User: How can a small protein grip a surface where acidic side chains lie among tyrosines, leucines and exposed backbone? The target is Sneathiella TsaE, the ATPase subunit of the tRNA threonylcarbamoyltransferase complex.

Target: MTHSLIFDRRVPSLAATAILAGEVADLLRPGDIIALGGTLGAGKTAFARALVRHLAQEEIDVPSPTYNLLLTYDFDDFCLYHYDLYRLETPEEAFELDIDEAFDTGVSLIEWPDRLGKYLPAGHLLIEITSEEGASEEARIIRFYGNASWKQRLTALSGAYDA

Starting minibinder: MSRRERLRQLRRDLPPLRELGRRQNALAARLEAAGGGSVTFDLLDGNPSGSEGDTPPDLEELREENRRLREEQRAYRRERRAILAQ

Backbone model:
């Protein structure tokens, strides 16, 4: 299966980022794996926070899991597993963090997904967040990479640019 | 179990799961605070400057408590999966 660019979106602000994160949240299903890419300071945690708050439909506290590696949020349809794997020492350590359960029945939102090495399933959606030189400090380009199945699922979001 | 009974049971189990999640969030916030000097990276993308060997005090204790909370959550999630499979 080939990961290819499905679409990108330029967002001018944190508020616009939060709107996009909510649009992604609305289409999530059990078994979905969302990998968050981007450099340090790109806004991966801010995107994740907005997505979780959208699912919760309230401004709950969403701390960074940078030191404990995993936080979970239980919703009616699934548990969301928010990983920050920057401090993961080996890929095998992920199994102590319920990665098998997350991939089977939950929705996974993974910062620093390269730390999983071979354990990152090929069917994931990659959301890459980068800043744009010369743009405002909050402005980002957010790129979506995935397989044909993800391309079909994201059709409404990609088509919104043309409308 | 009838569809209505399944829905009532799933609804009954969600508040305990969410309370365990709030306790895990509180532990994560304490770890962020104890890690102190790199707060800007932790707020945005979670990476303290300097060595990757820097750890908050109490990390092992808080990870162990987090592990116990995850074990309790697993029990509830296991029960919910059994109900949903009916």
């Amino acid at each position: 299966m080939t990961h290819s660019l499905i679409f990108d979106r330029r967002v001018p602000s944190l508020a616009a980022t939060a709107i996009l994160a909510g649009e992604v949240a609305d289409l999530l299903r059990p078994g979905d794996i969302i990998a968050l890419g981007g450099t340090l300071g790109a806004g991966k945690t801010a995107f994740a926070r907005a997505l979780v708050r959208h699912l919760a439909q309230e401004e709950i506290d969403v701390p960074s899991p940078t030191y404990n590696l995993l936080l979970t949020y239980d919703f009616d349809d699934f548990c969301l597993y928010h990983y920050d794997l920057y401090r993961l020492e080996t890929p095998e350590e992920a199994f102590e963090l319920d990665i098998d359960e997350a991939f089977d029945t939950g929705v996974s939102l993974i910062e620093w997904p390269d730390r999983l090495g071979k354990y990152l399933p090929a069917g994931h959606l990659l959301i890459e967040i980068t800043s744009e030189e010369g743009a405002s400090e909050e402005a980002r380009i957010i790129r979506f990479y995935g397989n044909a199945s993800w391309k079909q699922r994201l059709t409404a979001l990609s088509g919104a640019y043309d409308a | 179990m009838s569809r209505r009974e399944r829905l009532r049971q799933l609804r009954r189990d969600l508040p305990p799961l969410r309370e365990l999640g709030r306790r895990q969030n509180a532990l994560a916030a304490r770890l962020e605070a104890a890690g102190g000097g790199s707060v800007t990276f932790d707020l945005l993308d979670g990476n303290p400057s300097g060595s990757e060997g820097d750890t908050p005090p109490d990390l092992e204790e808080l990870r162990e408590e987090n592990r116990r909370l995850r074990e309790e959550q697993r029990a509830y999630r296991r029960e919910r999966r059994a109900i949903l499979a009916q």

Model: It has to cover greasy patches while replacing the hydrogen bonds that polar groups make with water. Every structure and outcome here is computed, and none is measured.

User: Binder loop residue D54 grazes target R87, and R70 in helix 2 brushes target L70, E96, L97 and D98. Would D54->E/R70->K bind better or worse than the start?

Model: Worse, by prediction. E54 grazes target Y67, K70 no longer reaches the acids, and binder R63 loses its backbone hydrogen bond. Lysine's shorter reach may matter.

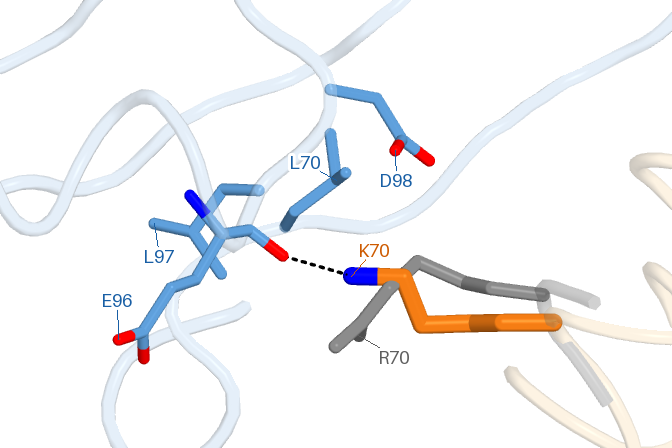
R70->K beside target L70, E96, L97 and D98, with the old side chain gray, the new orange and target residues blue. Throughout, dashed lines are the polar contacts of just the one model drawn; the text counts only contacts that most of the models share.

User: Binder D45 bonds to the target's G43 and K44 backbone and pairs with K44's charge, though near E111. Binder R63 bonds to target Y67's backbone. How would D45->R/R63->F change the interaction?

Model: It is predicted to weaken it. The binder shifts, with R45 only skimming target E89 and F63 target Y67. Charge reversal and a lost hydrogen-bond donor could both contribute.

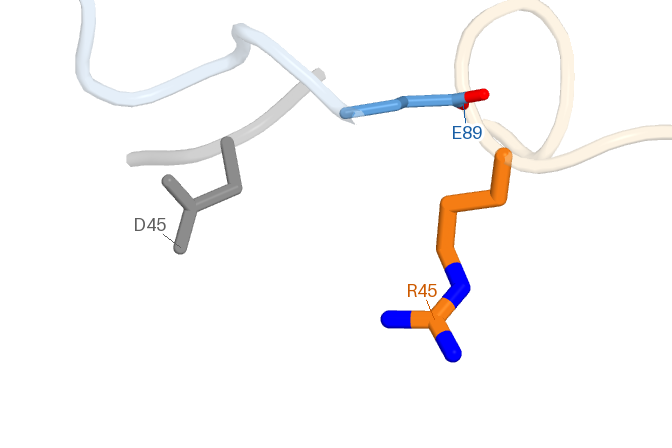
D45->R near target E89, with the old binder superposed on the new pose.

User: What's the likely effect of L17->H/R81->L? In helix 1, L17 rests against target D74; in helix 2, R81 forms a salt bridge with target E101 and touches T105.

Model: Likely a large loss in binding, with no reliable placement of the binder. Leucine cannot pair with an acid and histidine is a more polar packing partner, so either may be responsible.

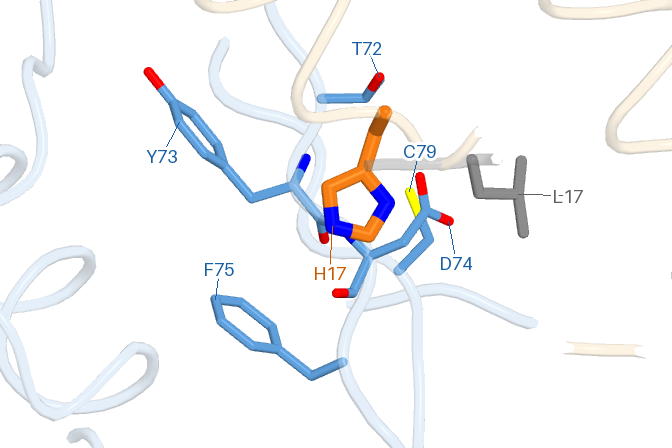
L17->H by target Y73, D74 and F75, with the variant superposed on the earlier pose.

User: Besides R63's backbone bond, the binder has R77 hydrogen-bonding to target T72, pairing with D74 and touching C79. Should I expect R63->D/R77->Q to boost binding?

Model: No, expect a steep decline. No dependable complex emerges, perhaps because two positive charges disappear and a negative one arrives at an acidic surface.

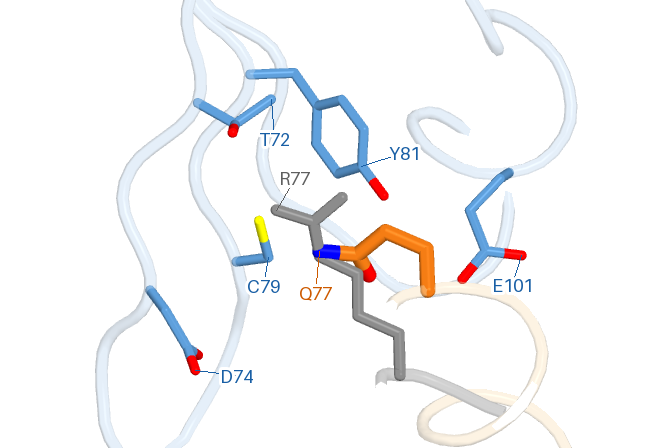
R77->Q among target T72, D74, C79, Y81 and E101.

User: Binder A28 nestles against target P63 and L71. Is A28->I/R77->K a better binder than the working design, still the start?

Model: No, it is predicted to be poorer. The binder docks differently, with I28 on target Y67 and N68, and K77 pairing with target D98 and E101. Charge alone may not replace arginine's hydrogen-bonding geometry, or isoleucine may crowd the fit.

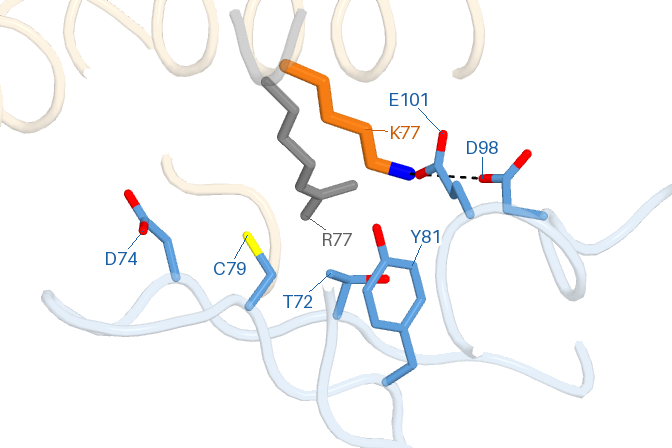
R77->K among target T72, D74, D98 and E101.

User: Binder N25 bonds to target D61's backbone and contacts P63 and Y73. Is N25->V/D45->H, which also replaces target K44's partner, a poorer binder?

Model: Yes, poorer in the predictions. In a shifted pose, V25 keeps those neighbors without the hydrogen bond, and H45 just brushes target L40. Packing probably cannot repay the lost polar contacts.

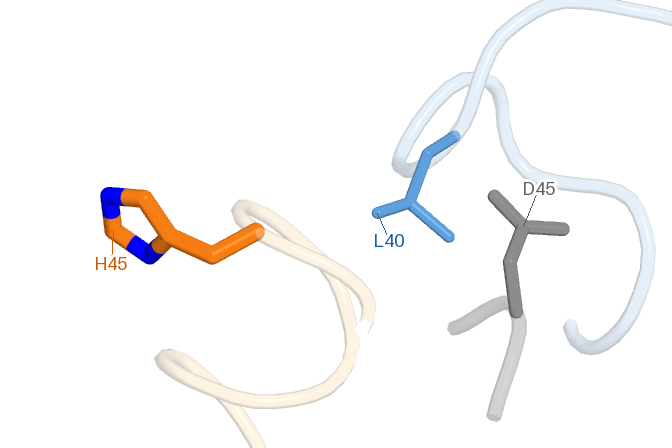
D45->H near target L40, with the old binder superposed on the new pose.

User: Binder L31 lies against target Y67, and binder R74 pairs with target D98. Would L31->P/R74->L bind better or worse?

Model: Far worse, as modelled, with no trustworthy docking. Proline may distort helix 1, and leucine cannot form the salt bridge.

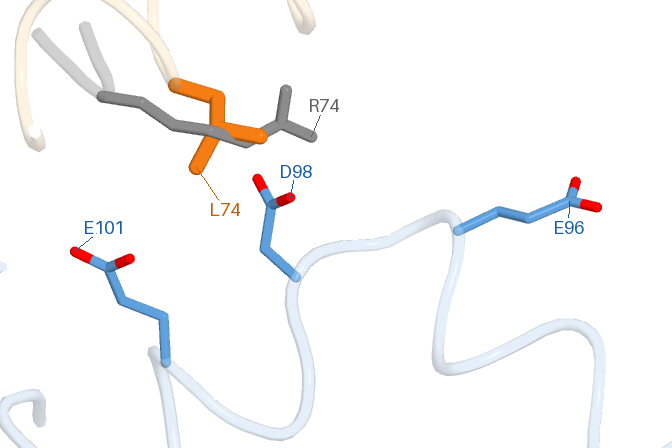
R74->L near target E96, D98 and E101.

User: Binder P56 also leans on target Y67, while R70 sits by the target's acids. How would P56->F/R70->E change things?

Model: It should weaken binding greatly, and the predicted placement becomes uncertain. Glutamate could repel target E96 and D98, while losing proline could loosen the binder's loop.

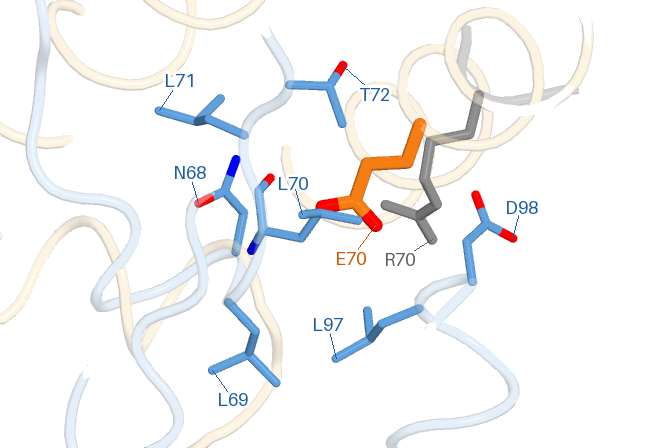
R70->E by target L70, L97 and D98, with the variant superposed on the earlier pose.

User: Binder Q24 lightly touches target N68, L71 and T72, and binder E52 has no lasting partner. What's the likely effect of Q24->F/E52->W?

Model: Likely a large loss, with no convincing complex. A bulky ring at 24 might not fit against the target strand, but the contacts don't settle the cause.

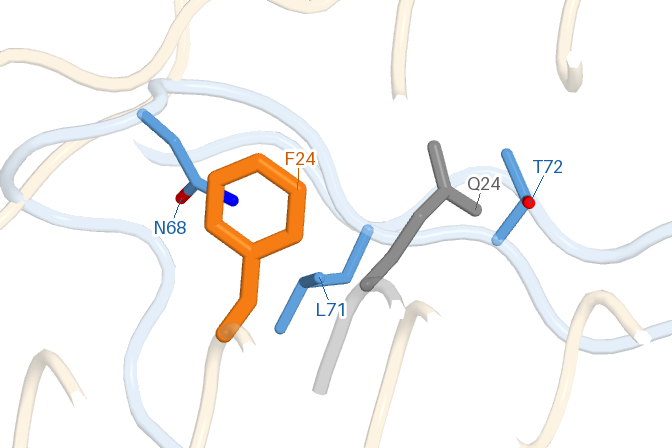
Q24->F by target N68, L71 and T72, with the variant superposed on the earlier pose.

User: Should I expect a boost from E52->Q/D54->N, where only D54 grazes the target, at R87?

Model: No, expect no real change. Q52 skims target R87 and N54 target Y67, suggesting that these loop charges contribute little. The start remains the working design.

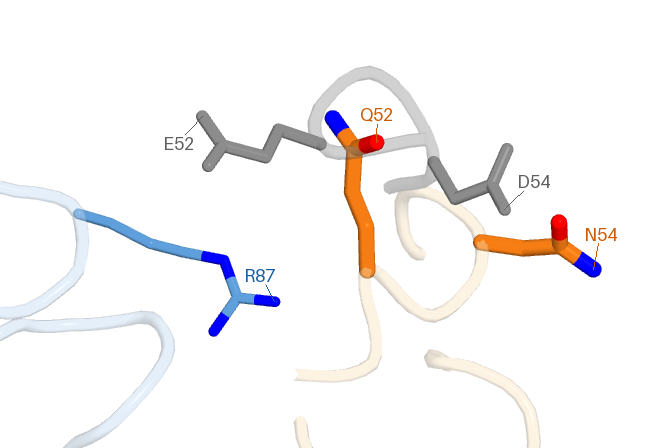
E52->Q/D54->N near target R87, with the old binder superposed on the new pose.

User: Binder E32 touches target S64 and bonds to its backbone. Is E32->K/R70->F, again replacing the arginine near target D98, a better binder?

Model: No, it is predicted to be much poorer, with no settled position. All the replacements of R70 accompany losses, hinting that arginine suits this polar spot, though none is tested alone.

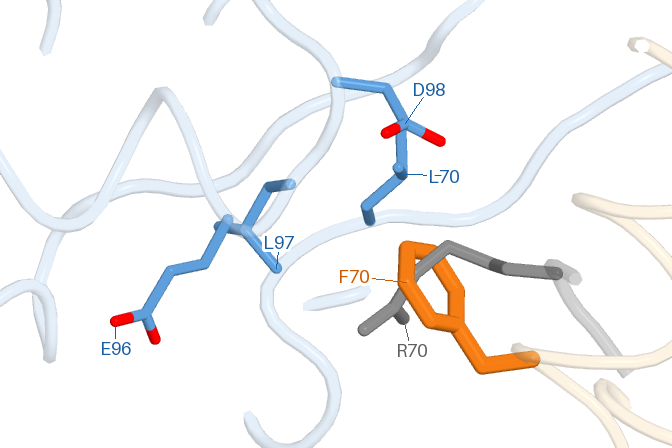
R70->F beside target L70, E96, L97 and D98.

User: Binder loop residue L44 touches target G41, while L84 in helix 2 has no steady partner. Is L44->F/L84->K a poorer binder?

Model: No, it is a better one by prediction, and becomes the working design. F44 makes no lasting contact, and K84 brushes target D76 and D77. Positive charge near those acids may help, but such faint contacts explain little.

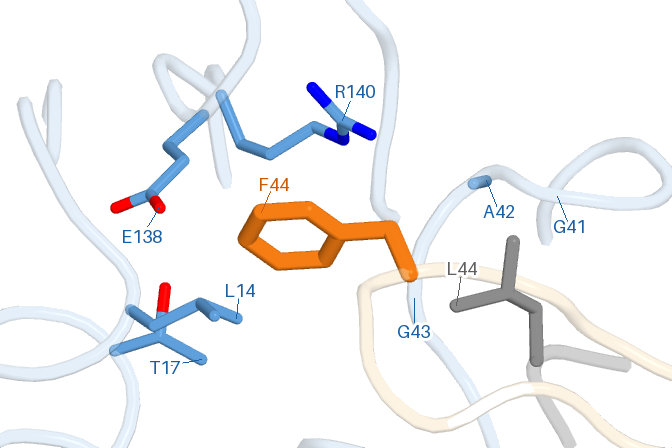
L44->F near target G41, A42 and G43, with the old binder superposed on the new pose.

User: Binder A29 grazes target P63, and G53 has no regular contact. Would A29->R/G53->P bind better or worse than this working design?

Model: Neither; the prediction is about the same, so both swaps are dropped. R29 pairs with target D61 and lies against P63, while P53 stays unengaged. The binder shifts and its N47 leaves target Y86, possibly offsetting the salt bridge.

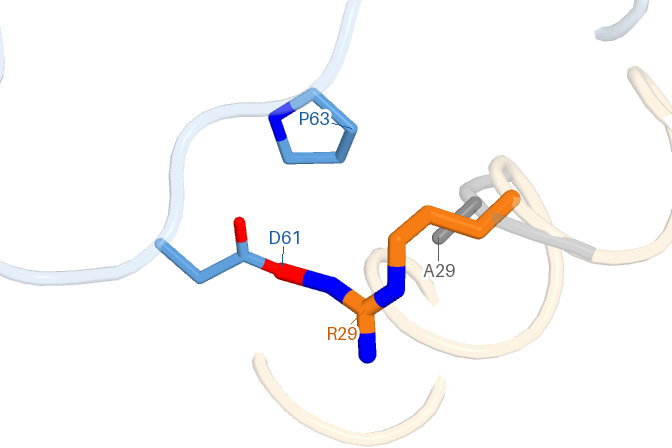
A29->R beside target D61 and P63.

User: How would L31->I/K84->F change the interaction, with binder L31 on target Y67 and K84 near target D76 and D77?

Model: It is expected to weaken it sharply. I31 still meets Y67, but F84 has no steady partner, and the shifted binder loses hydrogen bonds from N25 and R63. The missing charge or isoleucine's poorer fit in a helix could be responsible.

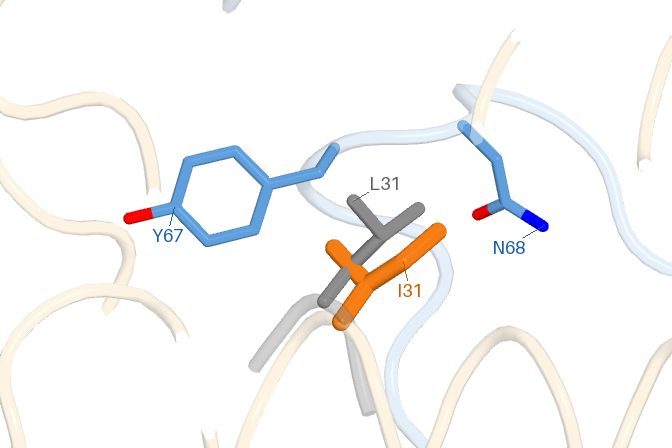
L31->I beside target Y67 and N68.

User: Binder R18 bonds to target D74's backbone, and N47 rests on target Y86. What's the likely effect of R18->A/N47->Q?

Model: Likely a large loss. Neither new residue holds a contact, and binder L14 slips off target D74, F75 and D76, despite new bonds from helix 2. R18 may help seat that end of helix 1.

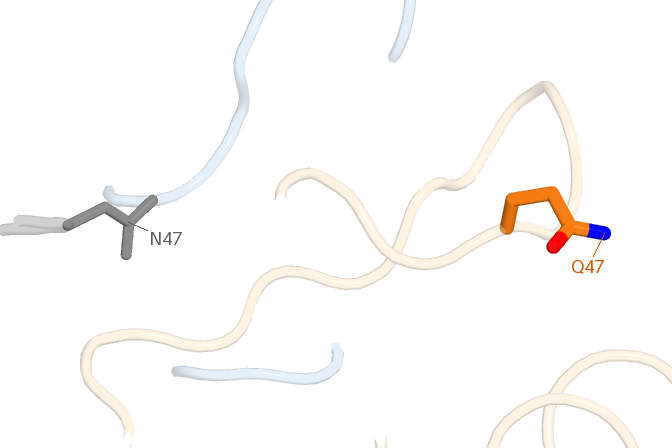
N47->Q, with the old binder superposed on the new pose and no target residue close enough to draw.

User: Binder A29 skims target P63, and N66 skims target N68. Should I expect A29->R/N66->Q to boost binding?

Model: Yes, a boost is likely, and both swaps join the working design. R29 pairs with target D61 and covers P63, while the longer Q66 hydrogen-bonds to target N68. As the pose adjusts, binder Q24 bonds to target T72 and binder L31 leaves Y67. Since R29 brings no gain alongside P53, Q66 or the combination may be what counts.

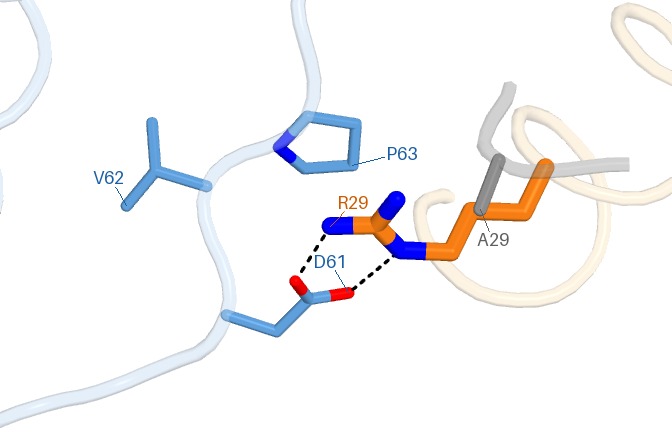
A29->R beside target D61, V62 and P63.

User: Binder G21 has no steady contact, and L31 now just brushes target N68. Is G21->N/L31->Y a better binder than the updated working design?

Model: No, it is predicted to be much poorer. N21 touches target L71 and bonds to T72's backbone, but Y31 finds no partner and binder L14 loses its patch. Added bulk may push helix 1 out of register.

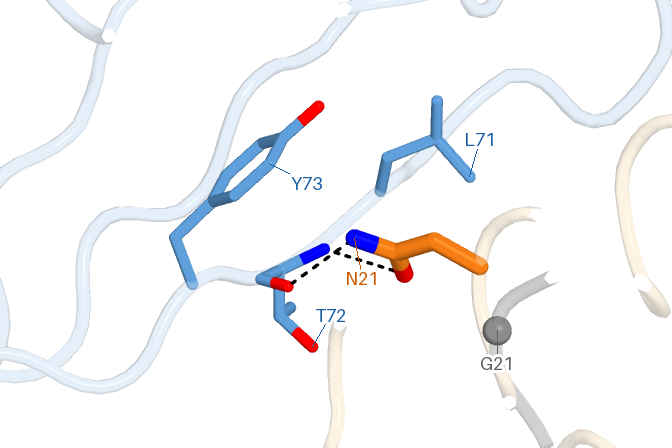
G21->N by target L71, T72 and Y73, with the old binder superposed on the new pose.

User: Binder L14 sits against target D74, F75 and D76, and R29 pairs with target D61. Is L14->F/R29->Q a poorer binder?

Model: Yes, far poorer in the predictions. F14 loses the patch, Q29 merely grazes D61, and the shifted binder also gives up the Q66 hydrogen bond and R77 salt bridge. The ring may be too large, and glutamine lacks the charge.

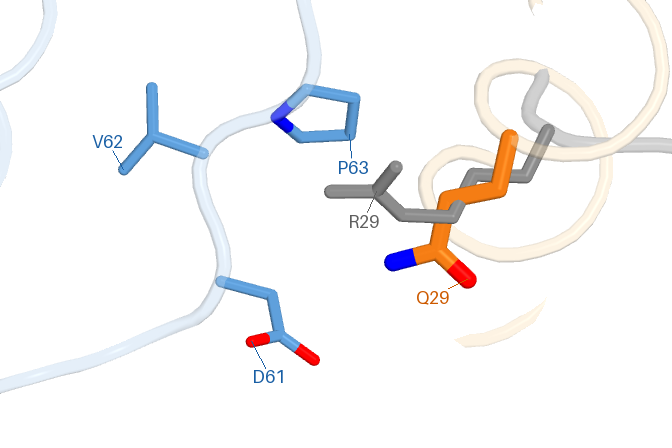
R29->Q beside target D61, V62 and P63.

User: Which design is best overall, and what does this target want?

Model: The best carries A29->R/L44->F/N66->Q/L84->K. It is predicted to bind far better than the start, with a confidently modelled interface.

Final sequence: MSRRERLRQLRRDLPPLRELGRRQNALARRLEAAGGGSVTFDLFDGNPSGSEGDTPPDLEELREEQRRLREEQRAYRRERRAIKAQ

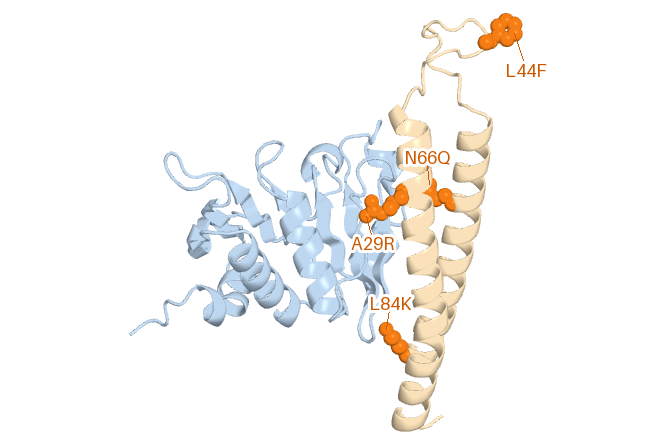
The final complex, with the target pale blue, the binder pale orange and changed side chains as orange spheres.

The predictions favor two helices bringing positive charge to the target's acids: binder R29 to D61, R74 to D98, R77 to D74 and R81 to E101. They also favor hydrogen-bonding side chains: binder Q24 and Q73 for target T72, N25 for D61's backbone, Q66 for N68, and R70 and R80 for backbone at L70 and D76. Packing comes from binder leucines at 14 and 17 around target D74, and a small A28 against target L71.

Because the swaps come in pairs, individual roles remain inferences. The predictions favor keeping R18, L31 and K84 too, and avoiding lost arginines, new acids facing the target's acids, and proline or added bulk along the contact face of helix 1.